# Nanobody recognition of the FAD assembly factor SdhE

The nanobody covers a patch of helices and loops on SdhE from Abyssibacter. A tryptophan lies among basic side chains, and nearby loops present a methionine and a pair of aspartates. All structures and effects here are computational predictions, with no measurements behind them.

Target sequence: MSEARMPRGRLKWLCRRGMKEHDVLFERFLALEYDQLPEAGQDAFIRLAEMDDPEVNAIFLGRMPAPDEQIRAIVDRMVQLRG

Starting nanobody: QVQLQESGGGLVQAGGSLRLSCAASGGTSSIRLVGWFRQAPGKEREFVAASDWSLRETYYADSVRGRFTISRDNAKNTVYLEMNSLKPEDTAVYYCAARSVTPSEGGVPYMKMFWGQGTQVTVSS

A model of the two together, with the target as the first chain:
Amino acid sequence: MSEARMPRGRLKWLCRRGMKEHDVLFERFLALEYDQLPEAGQDAFIRLAEMDDPEVNAIFLGRMPAPDEQIRAIVDRMVQLRG
Amino acid sequence: QVQLQESGGGLVQAGGSLRLSCAASGGTSSIRLVGWFRQAPGKEREFVAASDWSLRETYYADSVRGRFTISRDNAKNTVYLEMNSLKPEDTAVYYCAARSVTPSEGGVPYMKMFWGQGTQVTVSS
Repeated sequence: MSEARMPRGRLKWLCRRGMKEHDVLFERFLALEYDQLPEAGQDAFIRLAEMDDPEVNAIFLGRMPAPDEQIRAIVDRMVQLRG
Repeated sequence: QVQLQESGGGLVQAGGSLRLSCAASGGTSSIRLVGWFRQAPGKEREFVAASDWSLRETYYADSVRGRFTISRDNAKNTVYLEMNSLKPEDTAVYYCAARSVTPSEGGVPYMKMFWGQGTQVTVSS
């Protein structure tokens, strides 16, 4: 168990996004998959969530690469969960 | 531009209660969340509680759950933090923070963070 993980309330605070599409993607992933991730995956989700919305949008649109493979995997899964 | 003003801090004995207030002004229709963070001497600022205005949800740090209650008065654009069963480890400067939807130059809206000046809470044993 990692003491470095962000508290749930702080995560919900961070996951509220300026774009509605991102708001849905982040909230859905947080609700369905975040708790099941290994520590490195949870850290990657947090790093993505700490990025500004224009940068996140560019990554989702494929106009900018994810900063690393773990963030790319998170982004791919978030898109896959889009309802 | 969003501006935040805290009040209600002070000195209280352990087991006591305080109510903090955070009054928001300037562009308040774009605010989505208002919350509280705190910073004890020599420690990093940590999350305490938040009121999510758009989802109508409240969030709490585990250390304060069951003792602190966050609430909102929409008519006054004010958020309250009711702090009960206070402990010496709750001693900190408490900061109000808001996240507000802001358009960017590229047309992608983003959440901008605004901070109050802080109010001191001291809990004596």

Numbering is sequential along each chain, not by an antibody scheme. Every swap is in the binder, and each variant is built on the running best.

## Variant 1

Met111Gln probably leaves the binder holding the target less tightly, according to the prediction. In CDR3, Met111 rests against target Arg16 and Arg17, and its backbone hydrogen-bonds to target Asp53. A polar amide may suit the arginines' hydrocarbon stems less well, but the variant has no reliable pose to show this. Met111 stays.

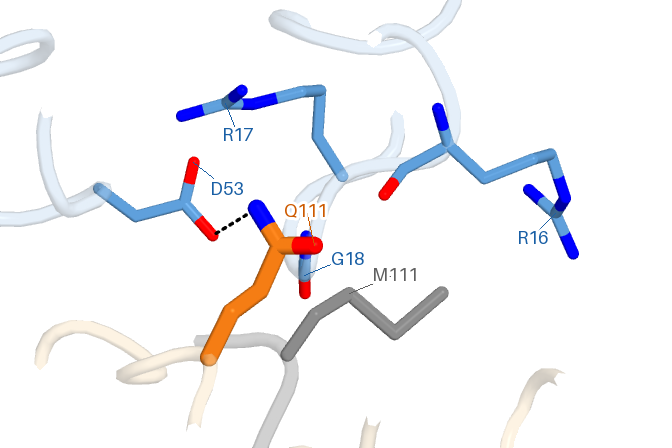
Met111Gln beside target Arg16, Arg17, Gly18 and Asp53, with the old side chain gray, the new one orange and target residues blue. In every panel, a dashed line is a polar contact in that particular model; the text counts only contacts that most of the models share.

## Variant 2

In this binder, Glu57His is predicted to reduce binding greatly. Glu57 in CDR2 forms a salt bridge with target Lys12, and histidine offers no negative charge to replace it. No convincing complex emerges, suggesting that this ion pair helps seat the binder. The glutamate is kept.

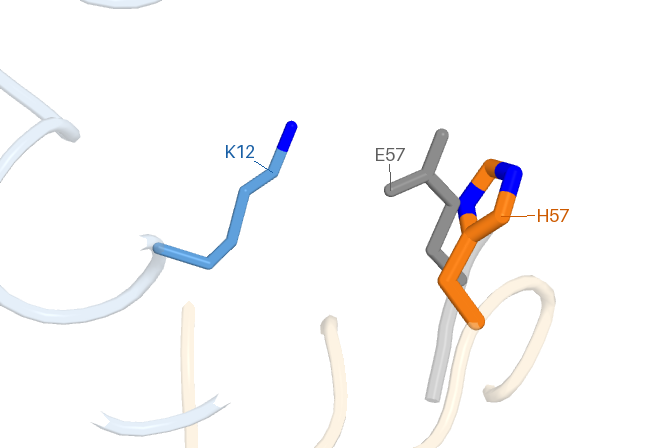
Glu57His beside target Lys12.

## Variant 3

Arg32Asp, Val108Trp, Pro109His and Tyr110Leu together appear to impair predicted binding severely. The three original CDR3 residues cover target Gly18, Met19, Asp53 and Pro54, while Arg32 in CDR1 has no lasting partner. Added bulk and loss of the rigid proline may disturb the loop, but the binder's placement becomes uncertain. All four swaps are dropped.

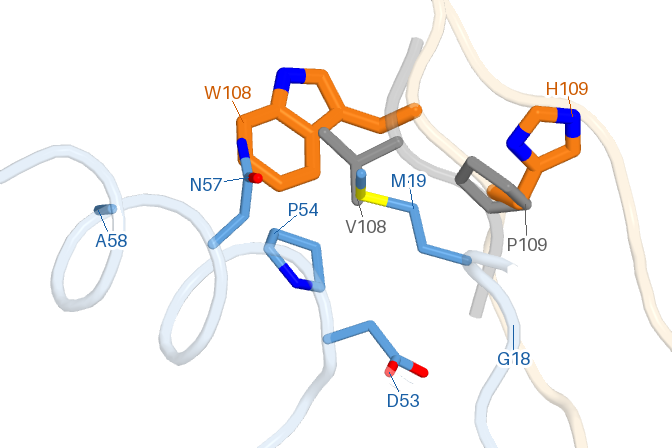
Val108Trp and Pro109His overlaid on the earlier pose, near target Gly18, Met19, Asp53 and Pro54.

## Variant 4

In the Tyr59Phe and Val108Met variant, the modelled interaction is greatly strengthened. Phe59 in CDR2 keeps target Gly9 and Lys12 and adds Trp13. The longer, flexible Met108 still touches target Met19 and Pro54, exchanging Asp53 for Asn57. Binder Arg32 also engages target Arg16 and Arg17. Better nonpolar fit may explain the gain, though neither swap is isolated. This becomes the running best.

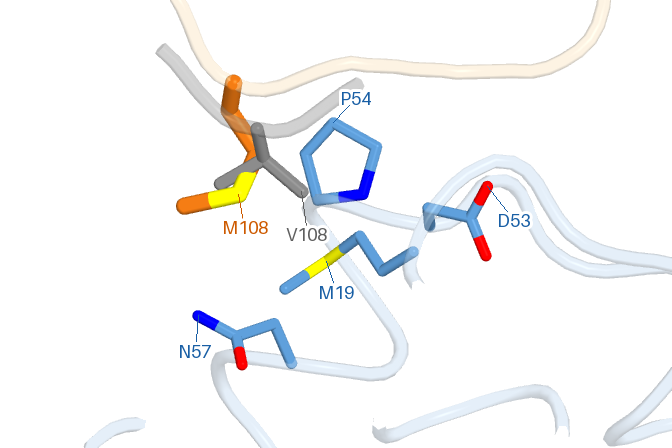
Val108Met among target Met19, Asp53, Pro54 and Asn57.

## Variant 5

The Glu57Leu and Ser104Gly variant should, by prediction, bind far less tightly than the running best. Glu57 now bridges target Lys12 and Arg16, which leucine cannot do, while Ser104 in CDR3 has no regular contact. The pose is unresolved and both swaps are rejected. The parallel with Glu57His points to the lost charge.

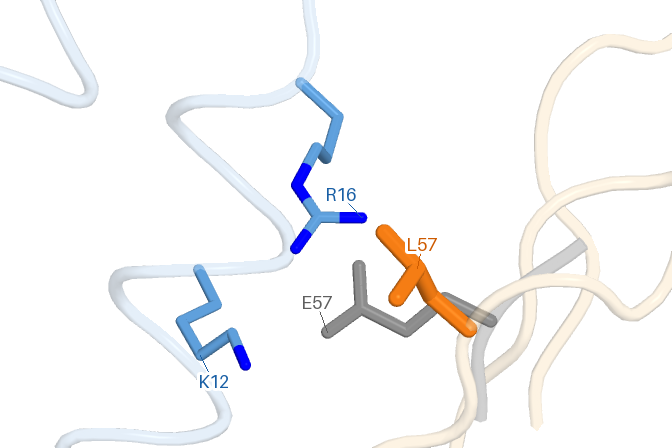
Glu57Leu overlaid on the earlier pose, beside target Lys12 and Arg16.

## Variant 6

Carrying Arg32Tyr, Leu55Asn, Arg99Trp and Met108Trp, the binder is expected to attach far less firmly. Arg99 in CDR3 hydrogen-bonds to the target backbone at Trp13, Leu14 and Arg16, a network tryptophan could hardly reproduce. Arg32's salt bridge to target Asp23 and Leu55's packing on target Arg16 are also at stake. No dependable pose identifies the cause, and the set is discarded.

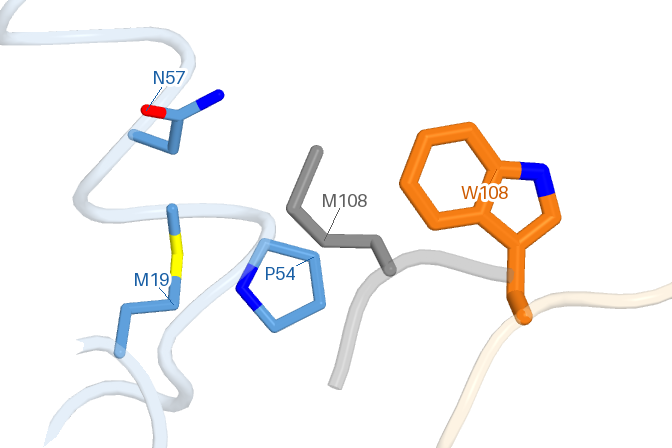
Met108Trp overlaid on the earlier pose, near target Met19, Pro54 and Asn57.

## Variant 7

Ala50Tyr, Phe59Tyr, Met108Leu and Tyr110Phe probably loosen the binder's modelled grip. Tyr50 puts a large CDR2 ring against target Lys12 and Trp13, while Tyr59 loses Trp13 and gains Arg8. Leu108 retains only target Asn57, and Phe110 touches the same residues as before. Crowding near the tryptophan or poorer coverage of target Met19 and Pro54 could be responsible. None is adopted.

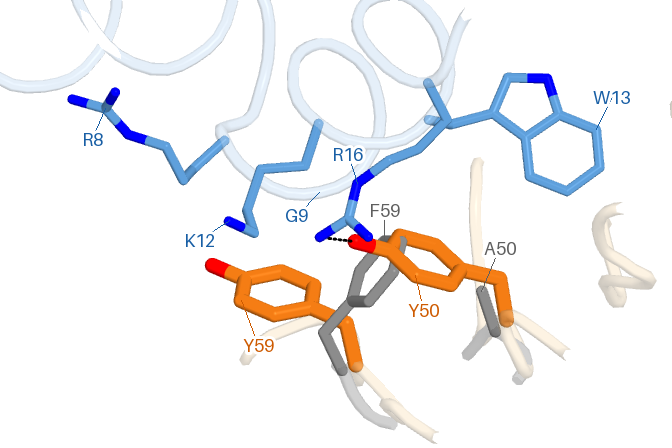
Phe59Tyr and Ala50Tyr near target Arg8, Gly9, Lys12, Trp13 and Arg16.

## Variant 8

In this binder, Tyr110Ser boosts predicted binding. The tyrosine lies against target Asp52 and Pro54, whereas serine hydrogen-bonds to that aspartate, as does the backbone of binder Met111. A small polar residue seems to let CDR3 approach the acidic loop more favorably than a ring does. Ser110 is carried forward.

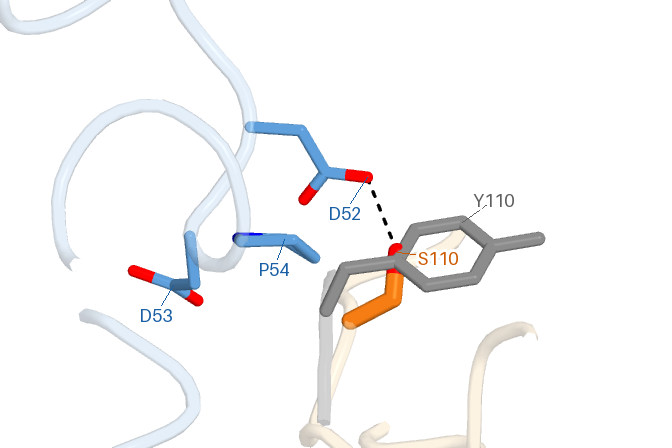
Tyr110Ser beside target Asp52, Asp53 and Pro54.

## Variant 9

Val34Ile, Ser54Glu, Leu55Arg and Phe59Trp appear to improve computed binding. In CDR2, Glu54 pairs with target Lys20, where serine had no steady partner. Arg55 adds salt bridges to target Asp23 and Glu27, despite lying near the like-charged Arg16. Trp59 keeps its predecessor's packing and hydrogen-bonds to the backbone of target Gly9. Ile34, like valine, only grazes target Trp13. Charge matching plausibly contributes, and all four enter the running best.

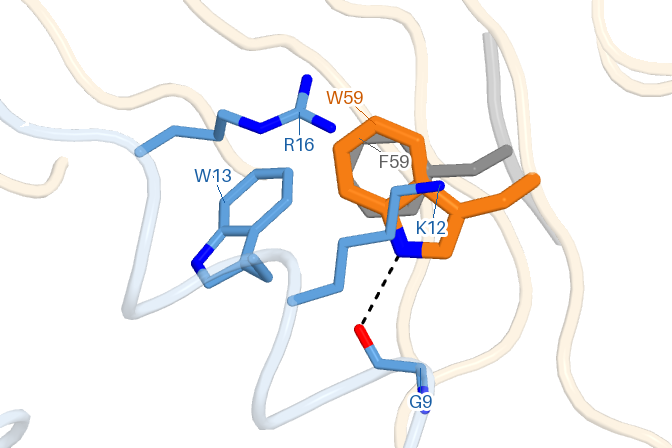
Phe59Trp against target Gly9, Lys12, Trp13 and Arg16.

## Variant 10

In the Asp52Ser, Ala97Ser, Pro109Phe and Ser110Ile variant, the predicted interaction is weakened. Binder position 52 trades its salt bridge to target Arg16 for a hydrogen bond, and Ser97 brings a hydroxyl against target Trp13. Phe109 loses target Met19, while Ile110 packs on the acidic loop without serine's hydrogen bond. Any of these may cost something, and none is kept.

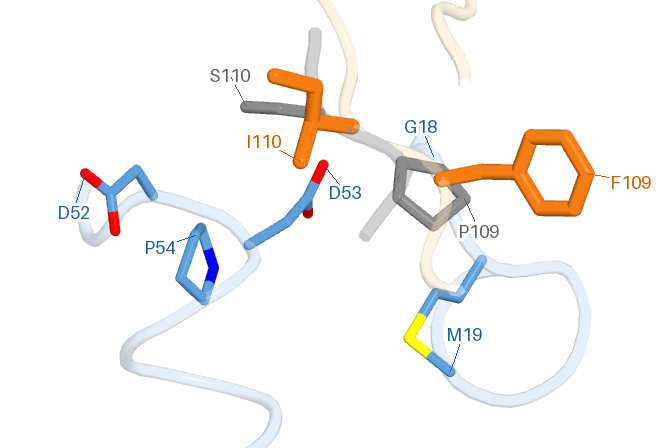
Pro109Phe and Ser110Ile near target Gly18, Met19, Asp52, Asp53 and Pro54.

## Variant 11

The Ile34Tyr, Asp52Gln, Arg55Tyr and Trp59Glu variant should bind much less tightly than the running best, the model suggests. It removes charges that pair with target Arg16, Asp23 and Glu27, along with the ring covering target Gly9 and Lys12. The complex cannot be placed with confidence, so these losses remain only candidate explanations. The running best stands.

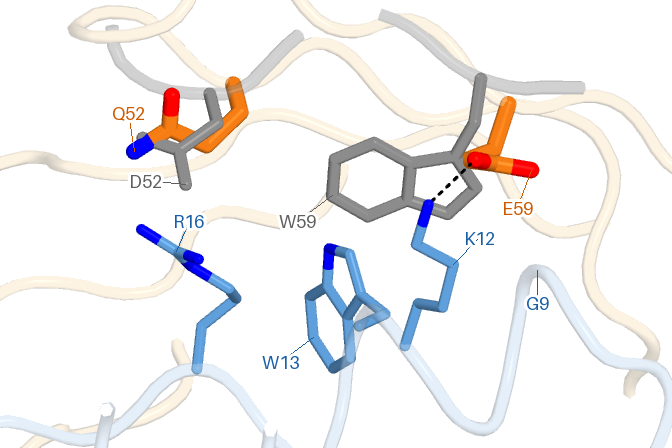
Trp59Glu and Asp52Gln near target Gly9, Lys12, Trp13 and Arg16.

## Variant 12

Carrying Arg32Leu and Met111Ala, the binder is predicted to attach about as firmly. Leu32 still touches target Arg16 without the charge repulsion, but forfeits bonds to target Arg17 and Asp23. Ala111 stays against target Arg17 and gains a backbone hydrogen bond to target Asp53. Gains and losses may cancel, and methionine seems dispensable here. The running best is unchanged.

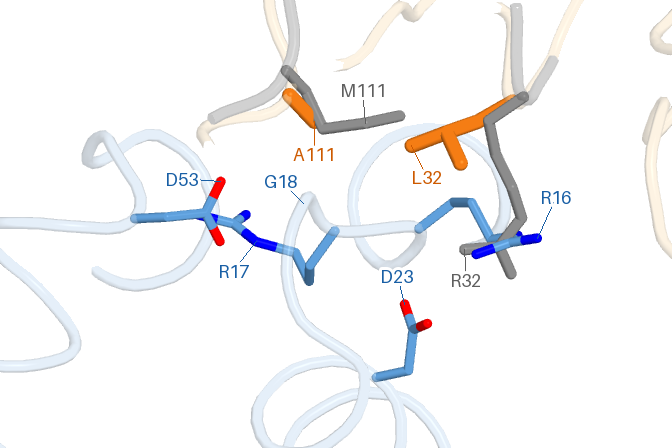
Met111Ala and Arg32Leu near target Arg16, Arg17, Gly18, Asp23 and Asp53.

## Variant 13

Arg32Leu, Thr102Val, Met111Ala and Met113Asp probably tighten binding in the model. Leu32 and Ala111 behave as in the previous variant, so the gain points to the two additional CDR3 swaps. Asp113 preserves methionine's contact with target Trp13 and adds a hydrogen bond, presumably to the indole NH. Position 102 makes no persistent contact either way, so Asp113 is the likelier contributor. All four are adopted.

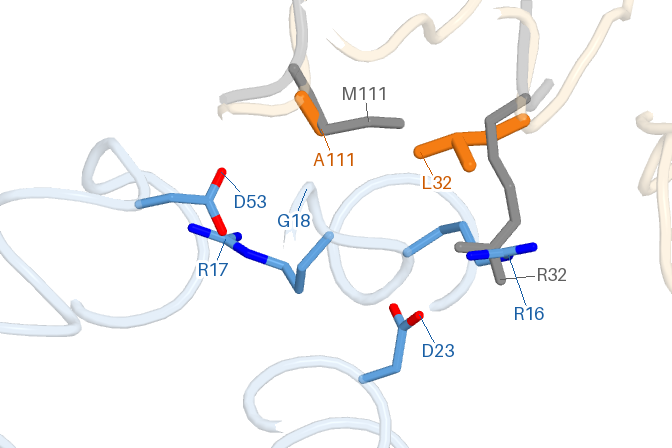
Met111Ala and Arg32Leu with target Arg16, Arg17, Gly18, Asp23 and Asp53.

## Variant 14

In this binder, Ile34Met, Trp59Tyr, Val101Ala and Met108Lys reduce expected binding. Tyr59 lacks the hydrogen bond to target Gly9, and Lys108 keeps target Met19 but loses Pro54 and Asn57. Positions 34 and 101 remain marginal contacts. Lysine may fit this uncharged patch poorly, though it is not tested alone. The swaps are set aside.

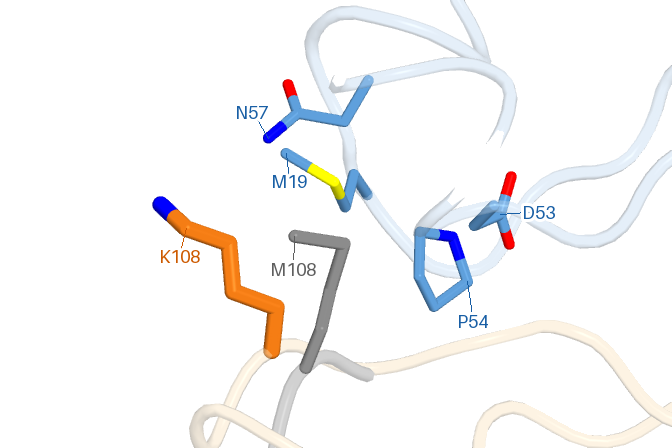
Met108Lys near target Met19, Asp53, Pro54 and Asn57.

## Variant 15

Leu32Ser and Ser110Asp appear to have little effect on predicted binding. Ser32 still touches target Arg16. Asp110 sits near the like-charged target Asp52 and Asp53, yet hydrogen-bonds to the latter's backbone, while binder Lys112 loses its salt bridge to target Asp52. The contacts do not fully explain this tolerance. Neither swap is retained.

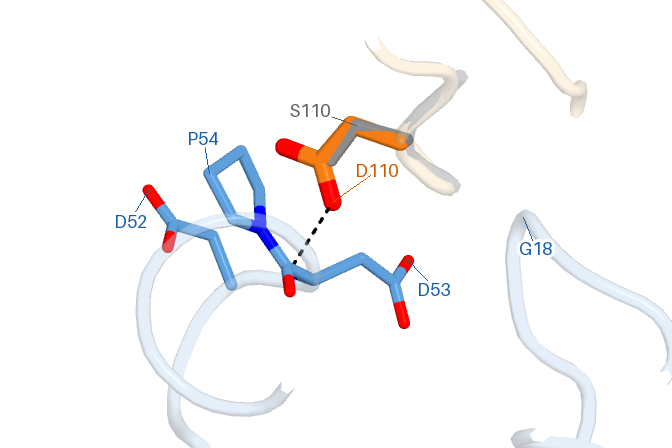
Ser110Asp near target Gly18, Asp52, Asp53 and Pro54.

## Variant 16

In the Ile34Leu and Lys112Arg variant, the computed interaction is essentially preserved. Leu34 brushes target Trp13 as isoleucine does. Arg112 fails to maintain lysine's salt bridge to target Asp52, suggesting that this pair contributes little, unless binder Trp59's renewed contact with target Trp13 compensates. The running best remains.

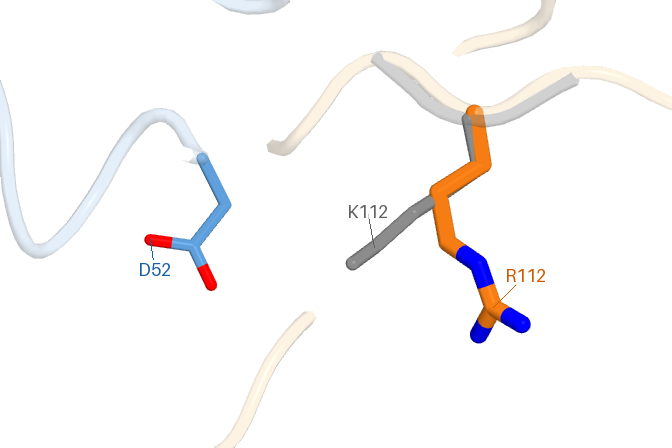
Lys112Arg beside target Asp52.

## Variant 17

The Leu33Ile, Ile34Met, Trp59Tyr and Met108Glu variant is expected to bind about as well as the running best, which it does not replace. Ile33 in CDR1 keeps target Trp13 but loses Arg16. Glu108 covers target Met19 and Pro54 and hydrogen-bonds to Asn57, so reach may matter more than hydrophobicity. Met34 and Tyr59 recur from variant 14, shifting suspicion there toward Lys108 or Ala101.

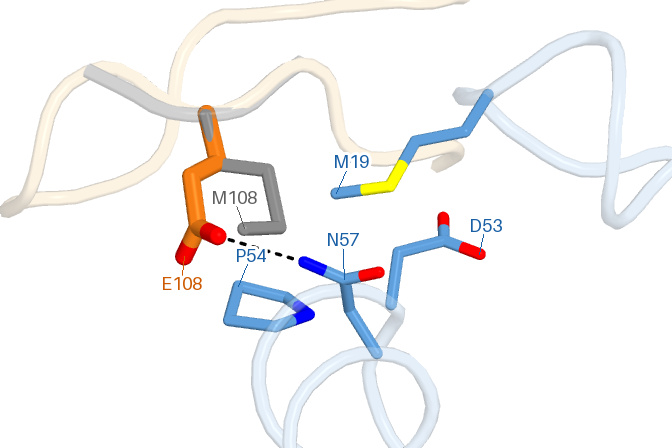
Met108Glu among target Met19, Asp53, Pro54 and Asn57.

## Variant 18

Carrying Glu54Tyr and Arg99Gln, the binder is predicted to attach less firmly. Tyr54 gives up the salt bridge that Glu54 now makes with target Arg16. The shorter Gln99 still bonds to the target backbone at Trp13 and Arg16 but no longer reaches Leu14. Either loss could explain the decline, and both swaps are rejected.

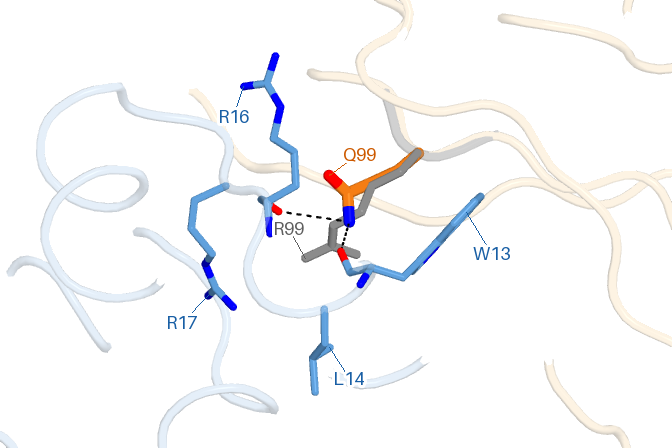
Arg99Gln near target Trp13, Leu14, Arg16 and Arg17.

## What the target favors

The best design overall is variant 13, predicted to bind far more tightly than the starting nanobody and with a confidently modelled interface.

Final nanobody: QVQLQESGGGLVQAGGSLRLSCAASGGTSSILLIGWFRQAPGKEREFVAASDWERRETWYADSVRGRFTISRDNAKNTVYLEMNSLKPEDTAVYYCAARSVVPSEGGMPSAKDFWGQGTQVTVSS

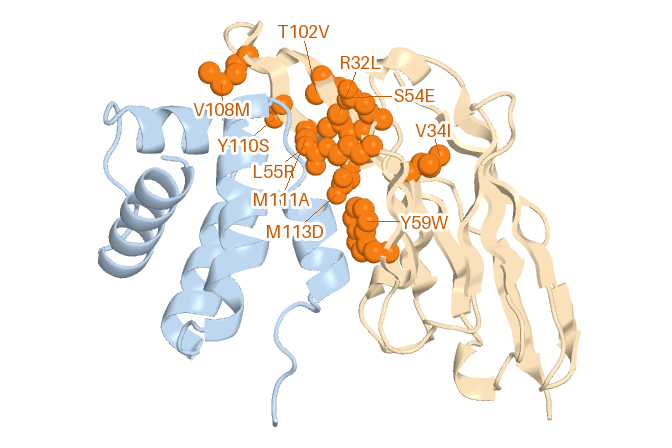
The final complex, with the target pale blue, the binder pale orange and side chains that differ from the start as orange spheres.

The predictions favor a largely nonpolar cradle for target Trp13, formed by binder Leu33, framework Phe37, and small alanines at 50 and 97. Binder Asp113 adds a hydrogen bond to that tryptophan, and Arg99 grips the adjoining backbone. Framework Phe47 and an aromatic residue at 59 cover the target helix around Gly9.

In CDR2, they favor complementary charges: binder Glu57 for target Lys12, binder Asp52 and Glu54 for target Arg16, and binder Arg55 for target Asp23 and Glu27. In CDR3, they favor methionine or glutamate at 108 and proline at 109 over target Met19, with a small polar residue at 110 facing the aspartates.

The changes to avoid, on these predictions, are removal of the charge at 57 and glutamine at 111, each tested alone. Neutralizing other CDR2 charges, replacing Arg99 or Pro109, and placing large rings at 50 or 108 also look unfavorable, though that evidence comes only from combined swaps.